Side-chain substitutions in a nanobody against a HicB-like antitoxin

A phenylalanine flanked by glutamates on a helix is the most distinctive residue of this site on the target, a HicB-like antitoxin domain-containing protein from Alphaproteobacteria. Nothing here is measured in a laboratory: the structures are predictions, and each effect is judged from the modelled interface.

Target sequence: MRQYVGLIHKEAGSHFGVSFPDFPGVVTAGTTVDEARDLAEEALAFHVEGMIEDGKAVPLPTPLEQIELDPEHRGWPAFLVPLKIN

Starting nanobody: QVQLVETGGGLVQAGGSLRLSCVASGGSFRLHLVGWFRQAPGKERDFVAGIFVELNIGYYQDSVKGRFTISRDNAKNTVYLQMNSLKPEDTAVYYCKALVIPLENEAVRYSVWGRGTLVTVSS

The two are predicted to dock like this:
Amino acid sequence: MRQYVGLIHKEAGSHFGVSFPDFPGVVTAGTTVDEARDLAEEALAFHVEGMIEDGKAVPLPTPLEQIELDPEHRGWPAFLVPLKIN
Amino acid sequence: QVQLVETGGGLVQAGGSLRLSCVASGGSFRLHLVGWFRQAPGKERDFVAGIFVELNIGYYQDSVKGRFTISRDNAKNTVYLQMNSLKPEDTAVYYCKALVIPLENEAVRYSVWGRGTLVTVSS
Repeated sequence: MRQYVGLIHKEAGSHFGVSFPDFPGVVTAGTTVDEARDLAEEALAFHVEGMIEDGKAVPLPTPLEQIELDPEHRGWPAFLVPLKIN
Repeated sequence: QVQLVETGGGLVQAGGSLRLSCVASGGSFRLHLVGWFRQAPGKERDFVAGIFVELNIGYYQDSVKGRFTISRDNAKNTVYLQMNSLKPEDTAVYYCKALVIPLENEAVRYSVWGRGTLVTVSS
């Protein structure tokens, strides 16, 4: 099972966002960190399913160490998001 | 089987607004996650915005943040995309995709696409 890095962003107010360095433009949200993590898993699967249906190549997961070398992604709390499609 | 129909596309001048509707019908169901995607001529279909319908939590591609708003009307099984400050680069066929949960068996969920609605933004 592939796992992709998700980066947690604290938004204004009490909202949290999750971005995916391997999928630019896929950004999810939640009102708590736990909700944002759970919804990130669902949003990732929804997006990748659409890519597969369109015949797009699904990128291989970029390791966290490589992501941390990019200043744009460095400094955000990171976690692994399993890709659950079926 | 649930079907999605997009409406609200058309021709609009740059700076204008349109509201797209994605209407779901066909049985007893709830919408879990609905996304708007768009395909410009000669390009791949790209994500625009999504909404976790029952939670009313929307999320957006960076290029449309602040200009587009996704919303829902659960009574009508409809998800909307309000598009403001439209630019020629927003020209595309817009599709909705829904993750559907049948009420008779909530363990069985599936996704479905609409047929699309054309948005043309002229300069």

Numbering is sequential along each chain and follows no antibody scheme. The target's Phe46 shares its helical surface with Leu39, Ala43 and the acidic Glu35, Glu42, Glu49, Glu53 and Asp54, and a strand from Val27 to Gly30 runs alongside. Each step makes substitutions in the incumbent, the best nanobody so far, and is compared with it.

Step 1. Serine in place of Leu33 and proline in place of Gly35, both in CDR1, are predicted to be very harmful. Leu33 rests against the target's Phe46 and Gly35 grazes it, whereas the variant cannot be placed on the target with confidence. Serine gives up hydrophobic surface and proline may distort the backbone, so either could be responsible.

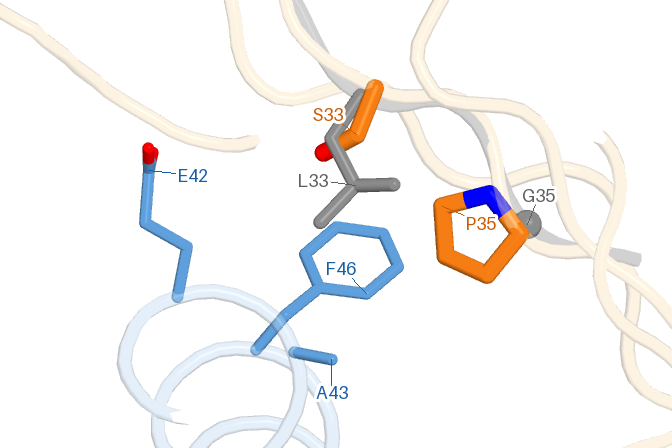
Ser33 and Pro35, laid onto the earlier pose near target Glu42, Ala43 and Phe46, with old side chains gray, new ones orange and target residues blue. Dashes in these pictures mark polar contacts in a single prediction; the text counts only contacts that most of the models share.

Step 2. Lysine in place of Arg30 in CDR1 is predicted to be harmless. Both are positively charged, and neither holds a lasting contact with the target. Elsewhere, the binder's Tyr59 slips off target Ala43 at no evident cost. The incumbent stays.

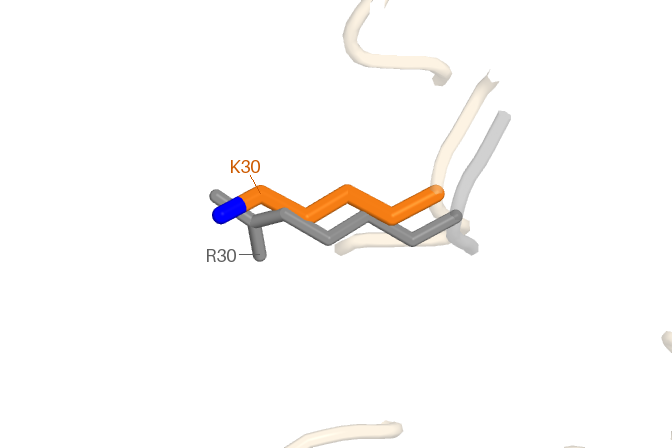
Lysine in place of Arg30, with no target residue close enough to draw.

Step 3. Isoleucine in place of Val100 and aspartate in place of Ala107 come out about level in the prediction. Neither CDR3 position engages the target consistently before or after, which probably explains why an added negative charge is tolerated against an acidic site. The binder's Tyr59 again leaves target Ala43, and the incumbent is unchanged.

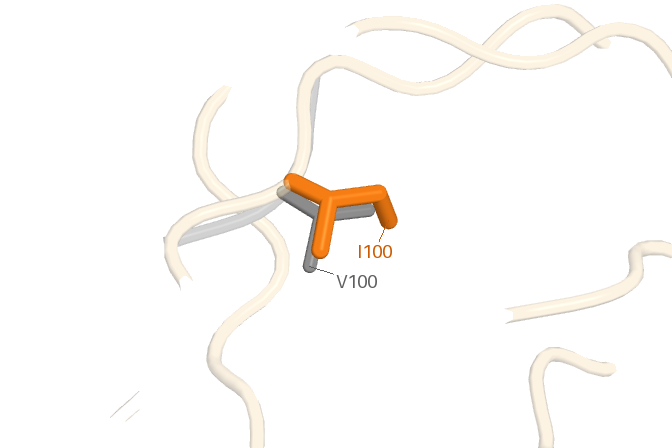
Isoleucine in place of Val100, with no target residue near enough to show.

Step 4. With phenylalanine in place of Leu99 and asparagine in place of Arg109, both in CDR3, the design underperforms in silico. Phe99 lies against the target's Phe46 as leucine does, but neutral Asn109 gives up the salt bridge to target Glu42. The cost could come from the lost charge pair, the bulkier ring or both.

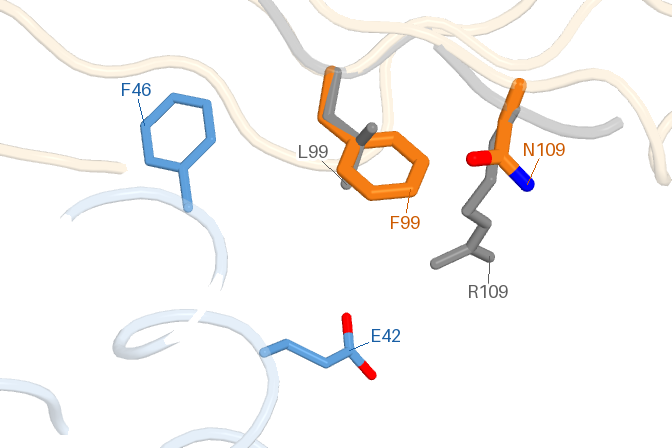
Phe99 and Asn109 beside target Glu42 and Phe46.

Step 5. For proline in place of Ala107 and lysine in place of Arg109, the predicted effect is neutral. Position 107 still has no stable target contact, and Lys109 preserves the salt bridge to target Glu42. Either basic side chain appears to serve, and neither substitution is carried forward.

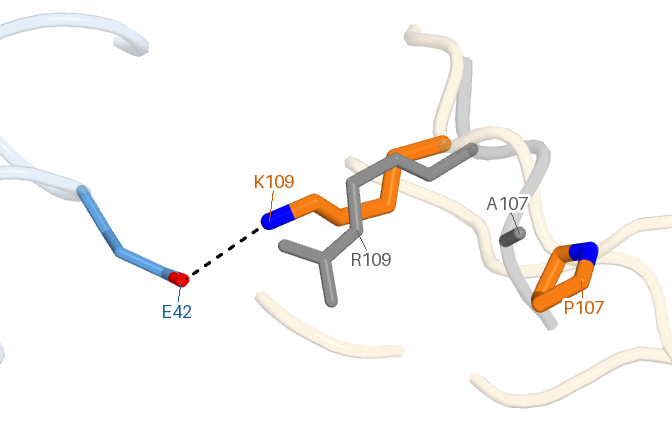
Lys109 and Pro107 shown with target Glu42.

Step 6. Leucine in place of Tyr59 in CDR2 and threonine in place of Ser111 in CDR3 come out far behind in the prediction. In the incumbent, Tyr59 covers the target's Val27, Thr28 and Ala43, and Ser111 hydrogen-bonds to target Glu49. The variant has no reliable pose. Leucine may cover the strand less well than a flat ring, or threonine's extra methyl may disturb the hydrogen bond.

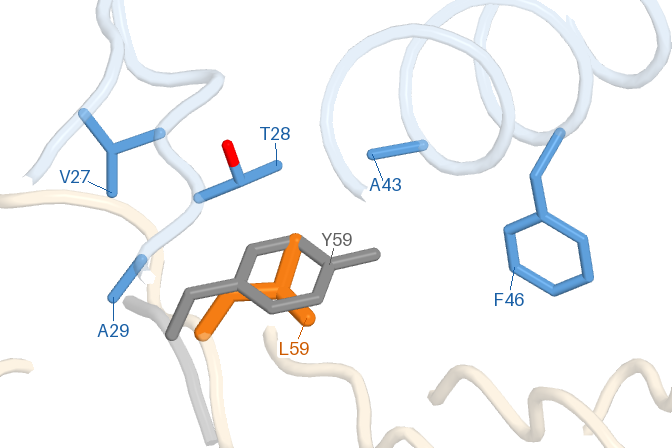
Leucine in place of Tyr59, near target Val27, Thr28, Ala29, Ala43 and Phe46.

Step 7. With valine in place of Leu33 and threonine in place of Ile57, the predicted effect is strongly negative. Leu33 meets the target's Phe46 and Ile57, in CDR2, meets target Ala29, but no convincing complex emerges for the variant. Both replacements are smaller and threonine is more polar, so reduced hydrophobic packing is a plausible cause.

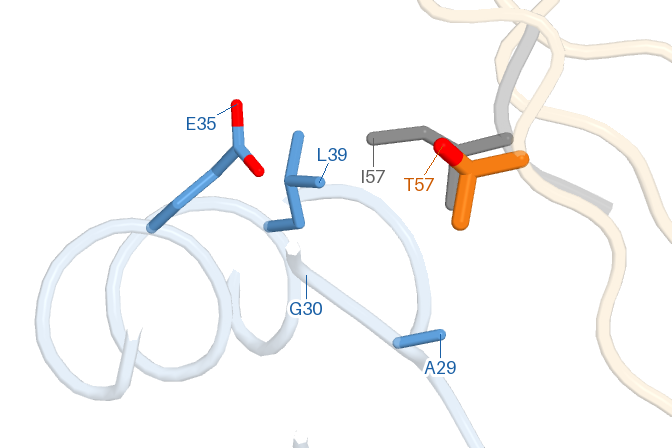
Threonine in place of Ile57, near target Ala29, Gly30, Glu35 and Leu39.

Step 8. Alanine in place of Ile57 and glycine in place of Ser111 underperform badly in silico. They strip away most of the side chain that touches target Ala29 and the hydroxyl that bonds to target Glu49, and the modelled placement becomes uncertain. Each position has now featured in more than one setback, though never alone.

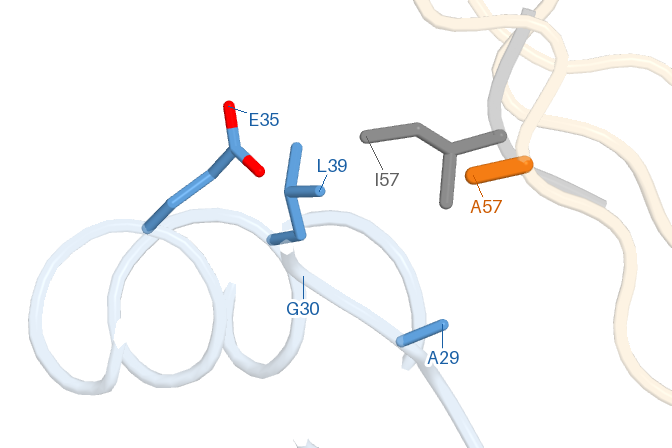
Alanine in place of Ile57, facing target Ala29, Gly30, Glu35 and Leu39.

Step 9. Phenylalanine in place of both Lys97 and Leu99 in CDR3 is predicted to be severely harmful. Both original side chains lie against the target's Phe46. Lys97 also hydrogen-bonds to that residue's backbone and forms salt bridges with target Glu49 and Glu53. The variant yields no dependable pose, plausibly because a phenyl ring can supply none of these polar interactions, although crowding by Phe99 may contribute.

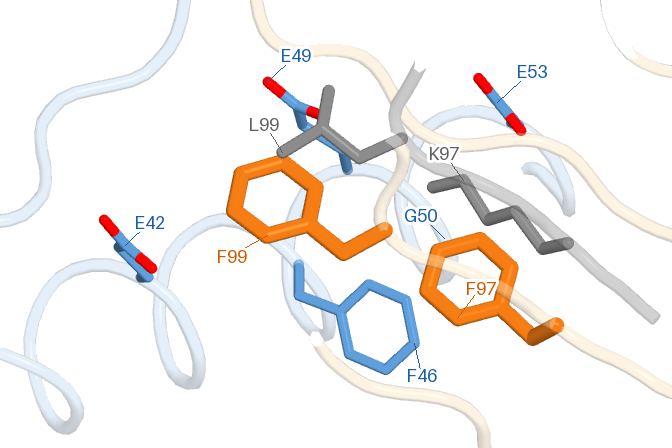
Phe97 and Phe99 among target Glu42, Phe46, Glu49, Gly50 and Glu53.

Step 10. Arginine in place of His32 in CDR1 outperforms the incumbent in silico. Histidine touches and hydrogen-bonds to the target's Glu42, whereas arginine forms a salt bridge with it. A dependable positive charge probably suits this carboxylate better than a mostly neutral ring. The gain belongs to this lone substitution and comes despite the binder's Tyr59 losing target Ala43. Arg32 is carried forward.

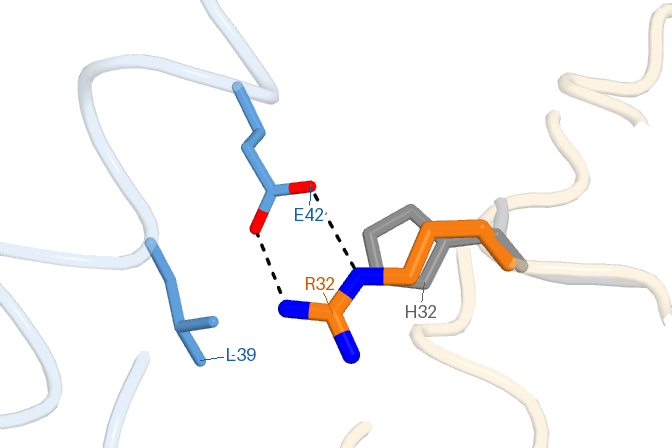
Arginine in place of His32, beside target Leu39 and Glu42.

Step 11. Tyrosine in place of Leu55 in CDR2, together with aspartate in place of Ser111, comes out far behind in the prediction. Tyr55 keeps leucine's contact with target Leu39 and reaches target Glu35, while the binder's Phe52 gains target Ala43. Asp111, however, replaces a hydrogen bond to target Glu49 with a negative charge close to both Glu49 and Glu53, and the binder's Lys97 loses its salt bridge to Glu49. Repulsion is the likeliest explanation, though tyrosine is not tested separately.

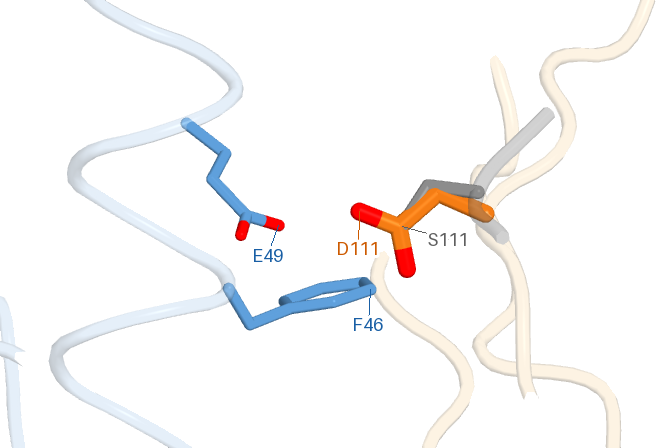
Aspartate in place of Ser111, near target Phe46 and Glu49.

Step 12. Leucine in place of Ile57 and serine in place of Gly58, both in CDR2, are predicted to be helpful. In the incumbent, Ile57 sits against the target's Ala29, Gly30 and Glu35. Leu57 only brushes these, along with target His15, Thr31 and Leu39, and position 58 skims Ala29 before and after. Farther off, the binder's framework Glu44 gains a salt bridge to target Lys56. The local contacts do not explain the improvement. Both substitutions join the incumbent.

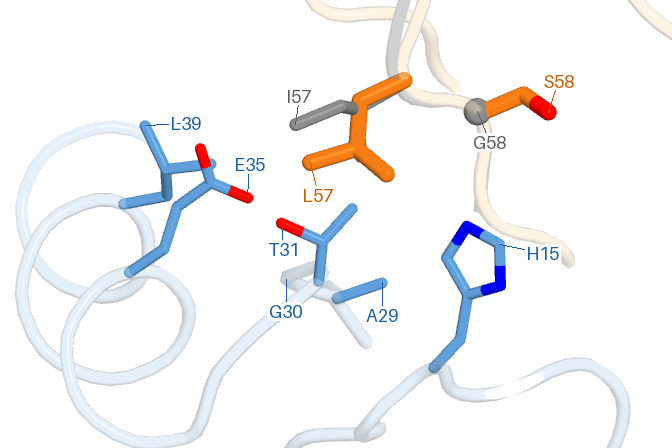
Leu57 and Ser58 near target His15, Ala29, Gly30, Thr31, Glu35 and Leu39.

Step 13. With threonine in place of Ser58 and leucine in place of Lys97, the design underperforms by a wide margin in silico. Thr58, like serine, hardly meets target Ala29. Leu97 retains the packing on target Phe46 but loses the hydrogen bond to its backbone and the salt bridge to target Glu49. A new contact between the binder's Trp113 and target Gly50 does not compensate. This suggests that position 97 needs lysine's charged tip as well as its hydrocarbon stem.

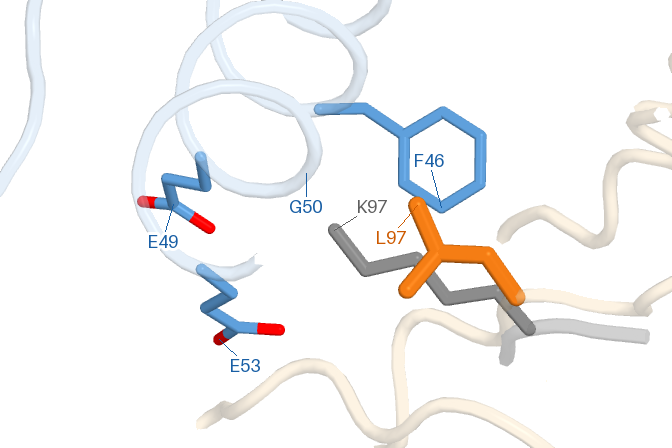
Leucine in place of Lys97, with target Phe46, Glu49, Gly50 and Glu53.

Step 14. For tryptophan in place of Tyr59 and phenylalanine in place of Leu99, the predicted effect is markedly negative. Trp59 keeps the target's Val27 and Thr28 and adds Ala43, and Phe99 stays on target Phe46. Yet salt bridges disappear elsewhere, from the binder's Glu44, Lys65 and Arg109 to the target's Lys56, Glu11 and Glu42, respectively. The larger rings may shift the whole nanobody enough to separate these pairs.

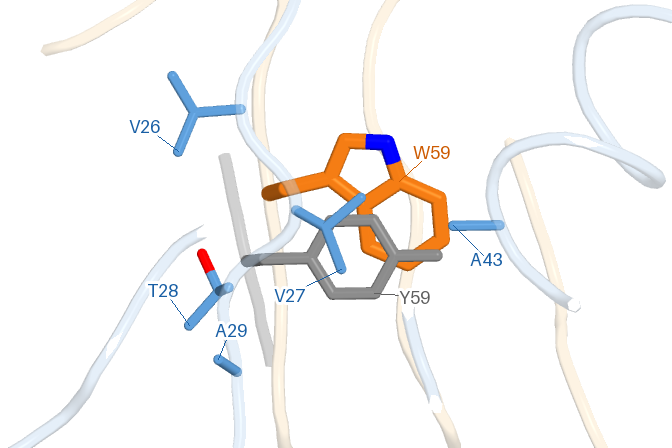
Tryptophan in place of Tyr59, near target Val26, Val27, Thr28, Ala29 and Ala43.

Step 15. Serine in place of Gly35 and phenylalanine in place of Tyr59 come out ahead in the prediction. Ser35, like glycine, only grazes target Phe46. Phe59 extends tyrosine's coverage of target Val27 and Thr28 to Ala29, and the binder's Leu57 settles onto target Ala29 and Gly30. Removing the hydroxyl may let CDR2 fit more closely against the strand, but serine could share the credit. Both are carried forward.

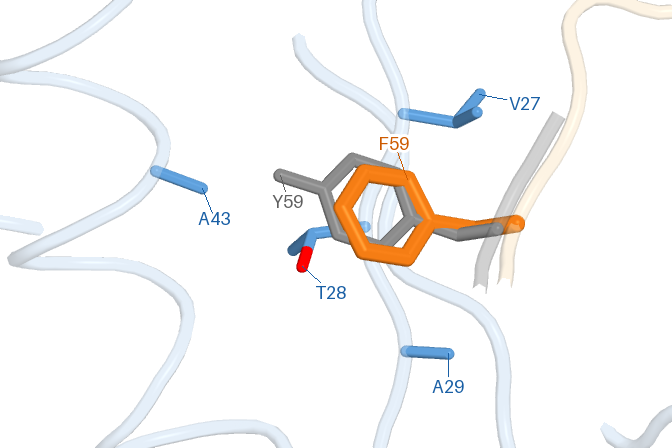
Phenylalanine in place of Tyr59, beside target Val27, Thr28, Ala29 and Ala43.

Step 16. Proline in place of Ser58 and glutamine in place of Arg109 are predicted to be harmless. Position 58 remains at the fringe of target Ala29, while Gln109 gives up the salt bridge to target Glu42. That bridge appears dispensable here, perhaps because the binder now has Arg32 to pair with the same glutamate. This also cautions against blaming step 4 on lost charge alone. The incumbent stays.

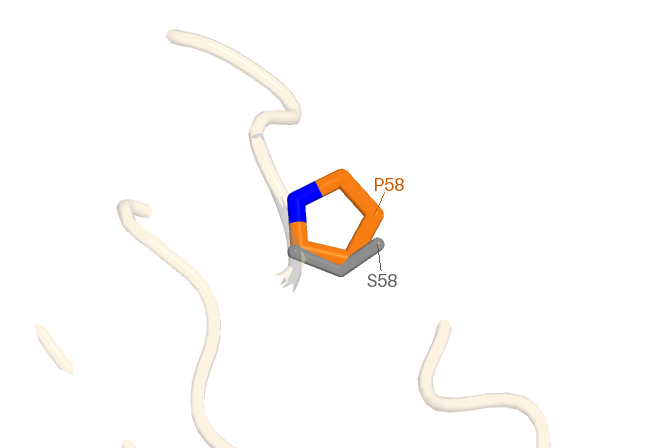
Proline in place of Ser58, with no target residue close enough to draw.

Step 17. Alanine in place of Phe52 in CDR2 and histidine in place of Lys97 underperform sharply in silico. In the incumbent, Phe52 covers the target's Leu39 and Glu42, and Lys97 engages target Phe46, Glu49 and Glu53. The variant's position cannot be predicted with confidence. Alanine removes a broad hydrophobic surface and histidine lacks lysine's reach and steady charge, so both may contribute.

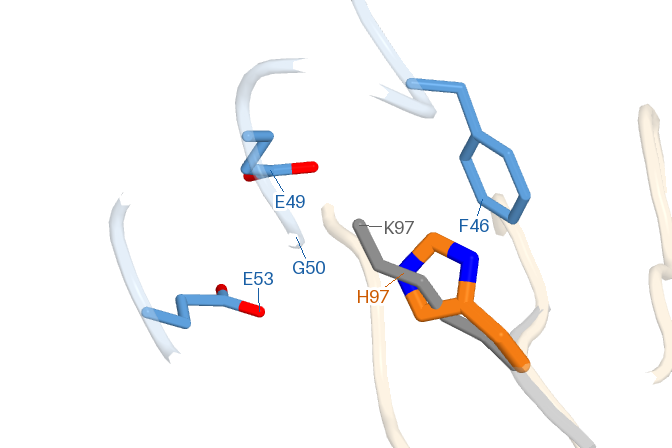
Histidine in place of Lys97, laid onto the earlier pose near target Phe46, Glu49, Gly50 and Glu53.

The best design overall is that of step 15, carrying Arg32, Ser35, Leu57, Ser58 and Phe59. It comes out far ahead of the starting nanobody in the prediction, with a confidently modelled interface.

Final nanobody: QVQLVETGGGLVQAGGSLRLSCVASGGSFRLRLVSWFRQAPGKERDFVAGIFVELNLSFYQDSVKGRFTISRDNAKNTVYLQMNSLKPEDTAVYYCKALVIPLENEAVRYSVWGRGTLVTVSS

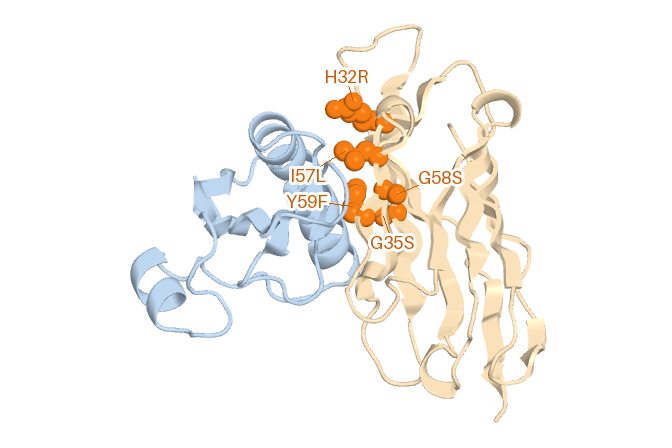
The final complex, with the target pale blue, the binder pale orange and side chains that differ from the start as orange spheres.

The predictions favor a binder that covers the target's hydrophobic patches and meets the surrounding acids with positive charges or hydrogen-bond donors. Target Phe46 is best served by leucines at binder positions 33 and 99 and lysine at 97, which also pairs with target Glu49 and Glu53. The binder's Ser111 and Trp113 donate hydrogen bonds to those glutamates. Target Glu42 favors arginine at 32, the only gain traced to a single substitution, with position 109 more forgiving.

In CDR2, the favored arrangement puts Phe52 and Leu55 on target Leu39, and Leu57 and Phe59 along the target's strand. The binder's framework adds Phe47 against target Val27, with Glu44, Arg45 and Lys65 pairing with target Lys56, Asp54 and Glu11. Binder positions 30, 100 and 107 tolerate the substitutions tried.

On evidence from paired substitutions, the predictions discourage replacing Lys97 or Ser111, particularly with an acid at 111. They also disfavor smaller side chains at 33, 52 and 57, phenylalanine at 99, and leucine or tryptophan at 59.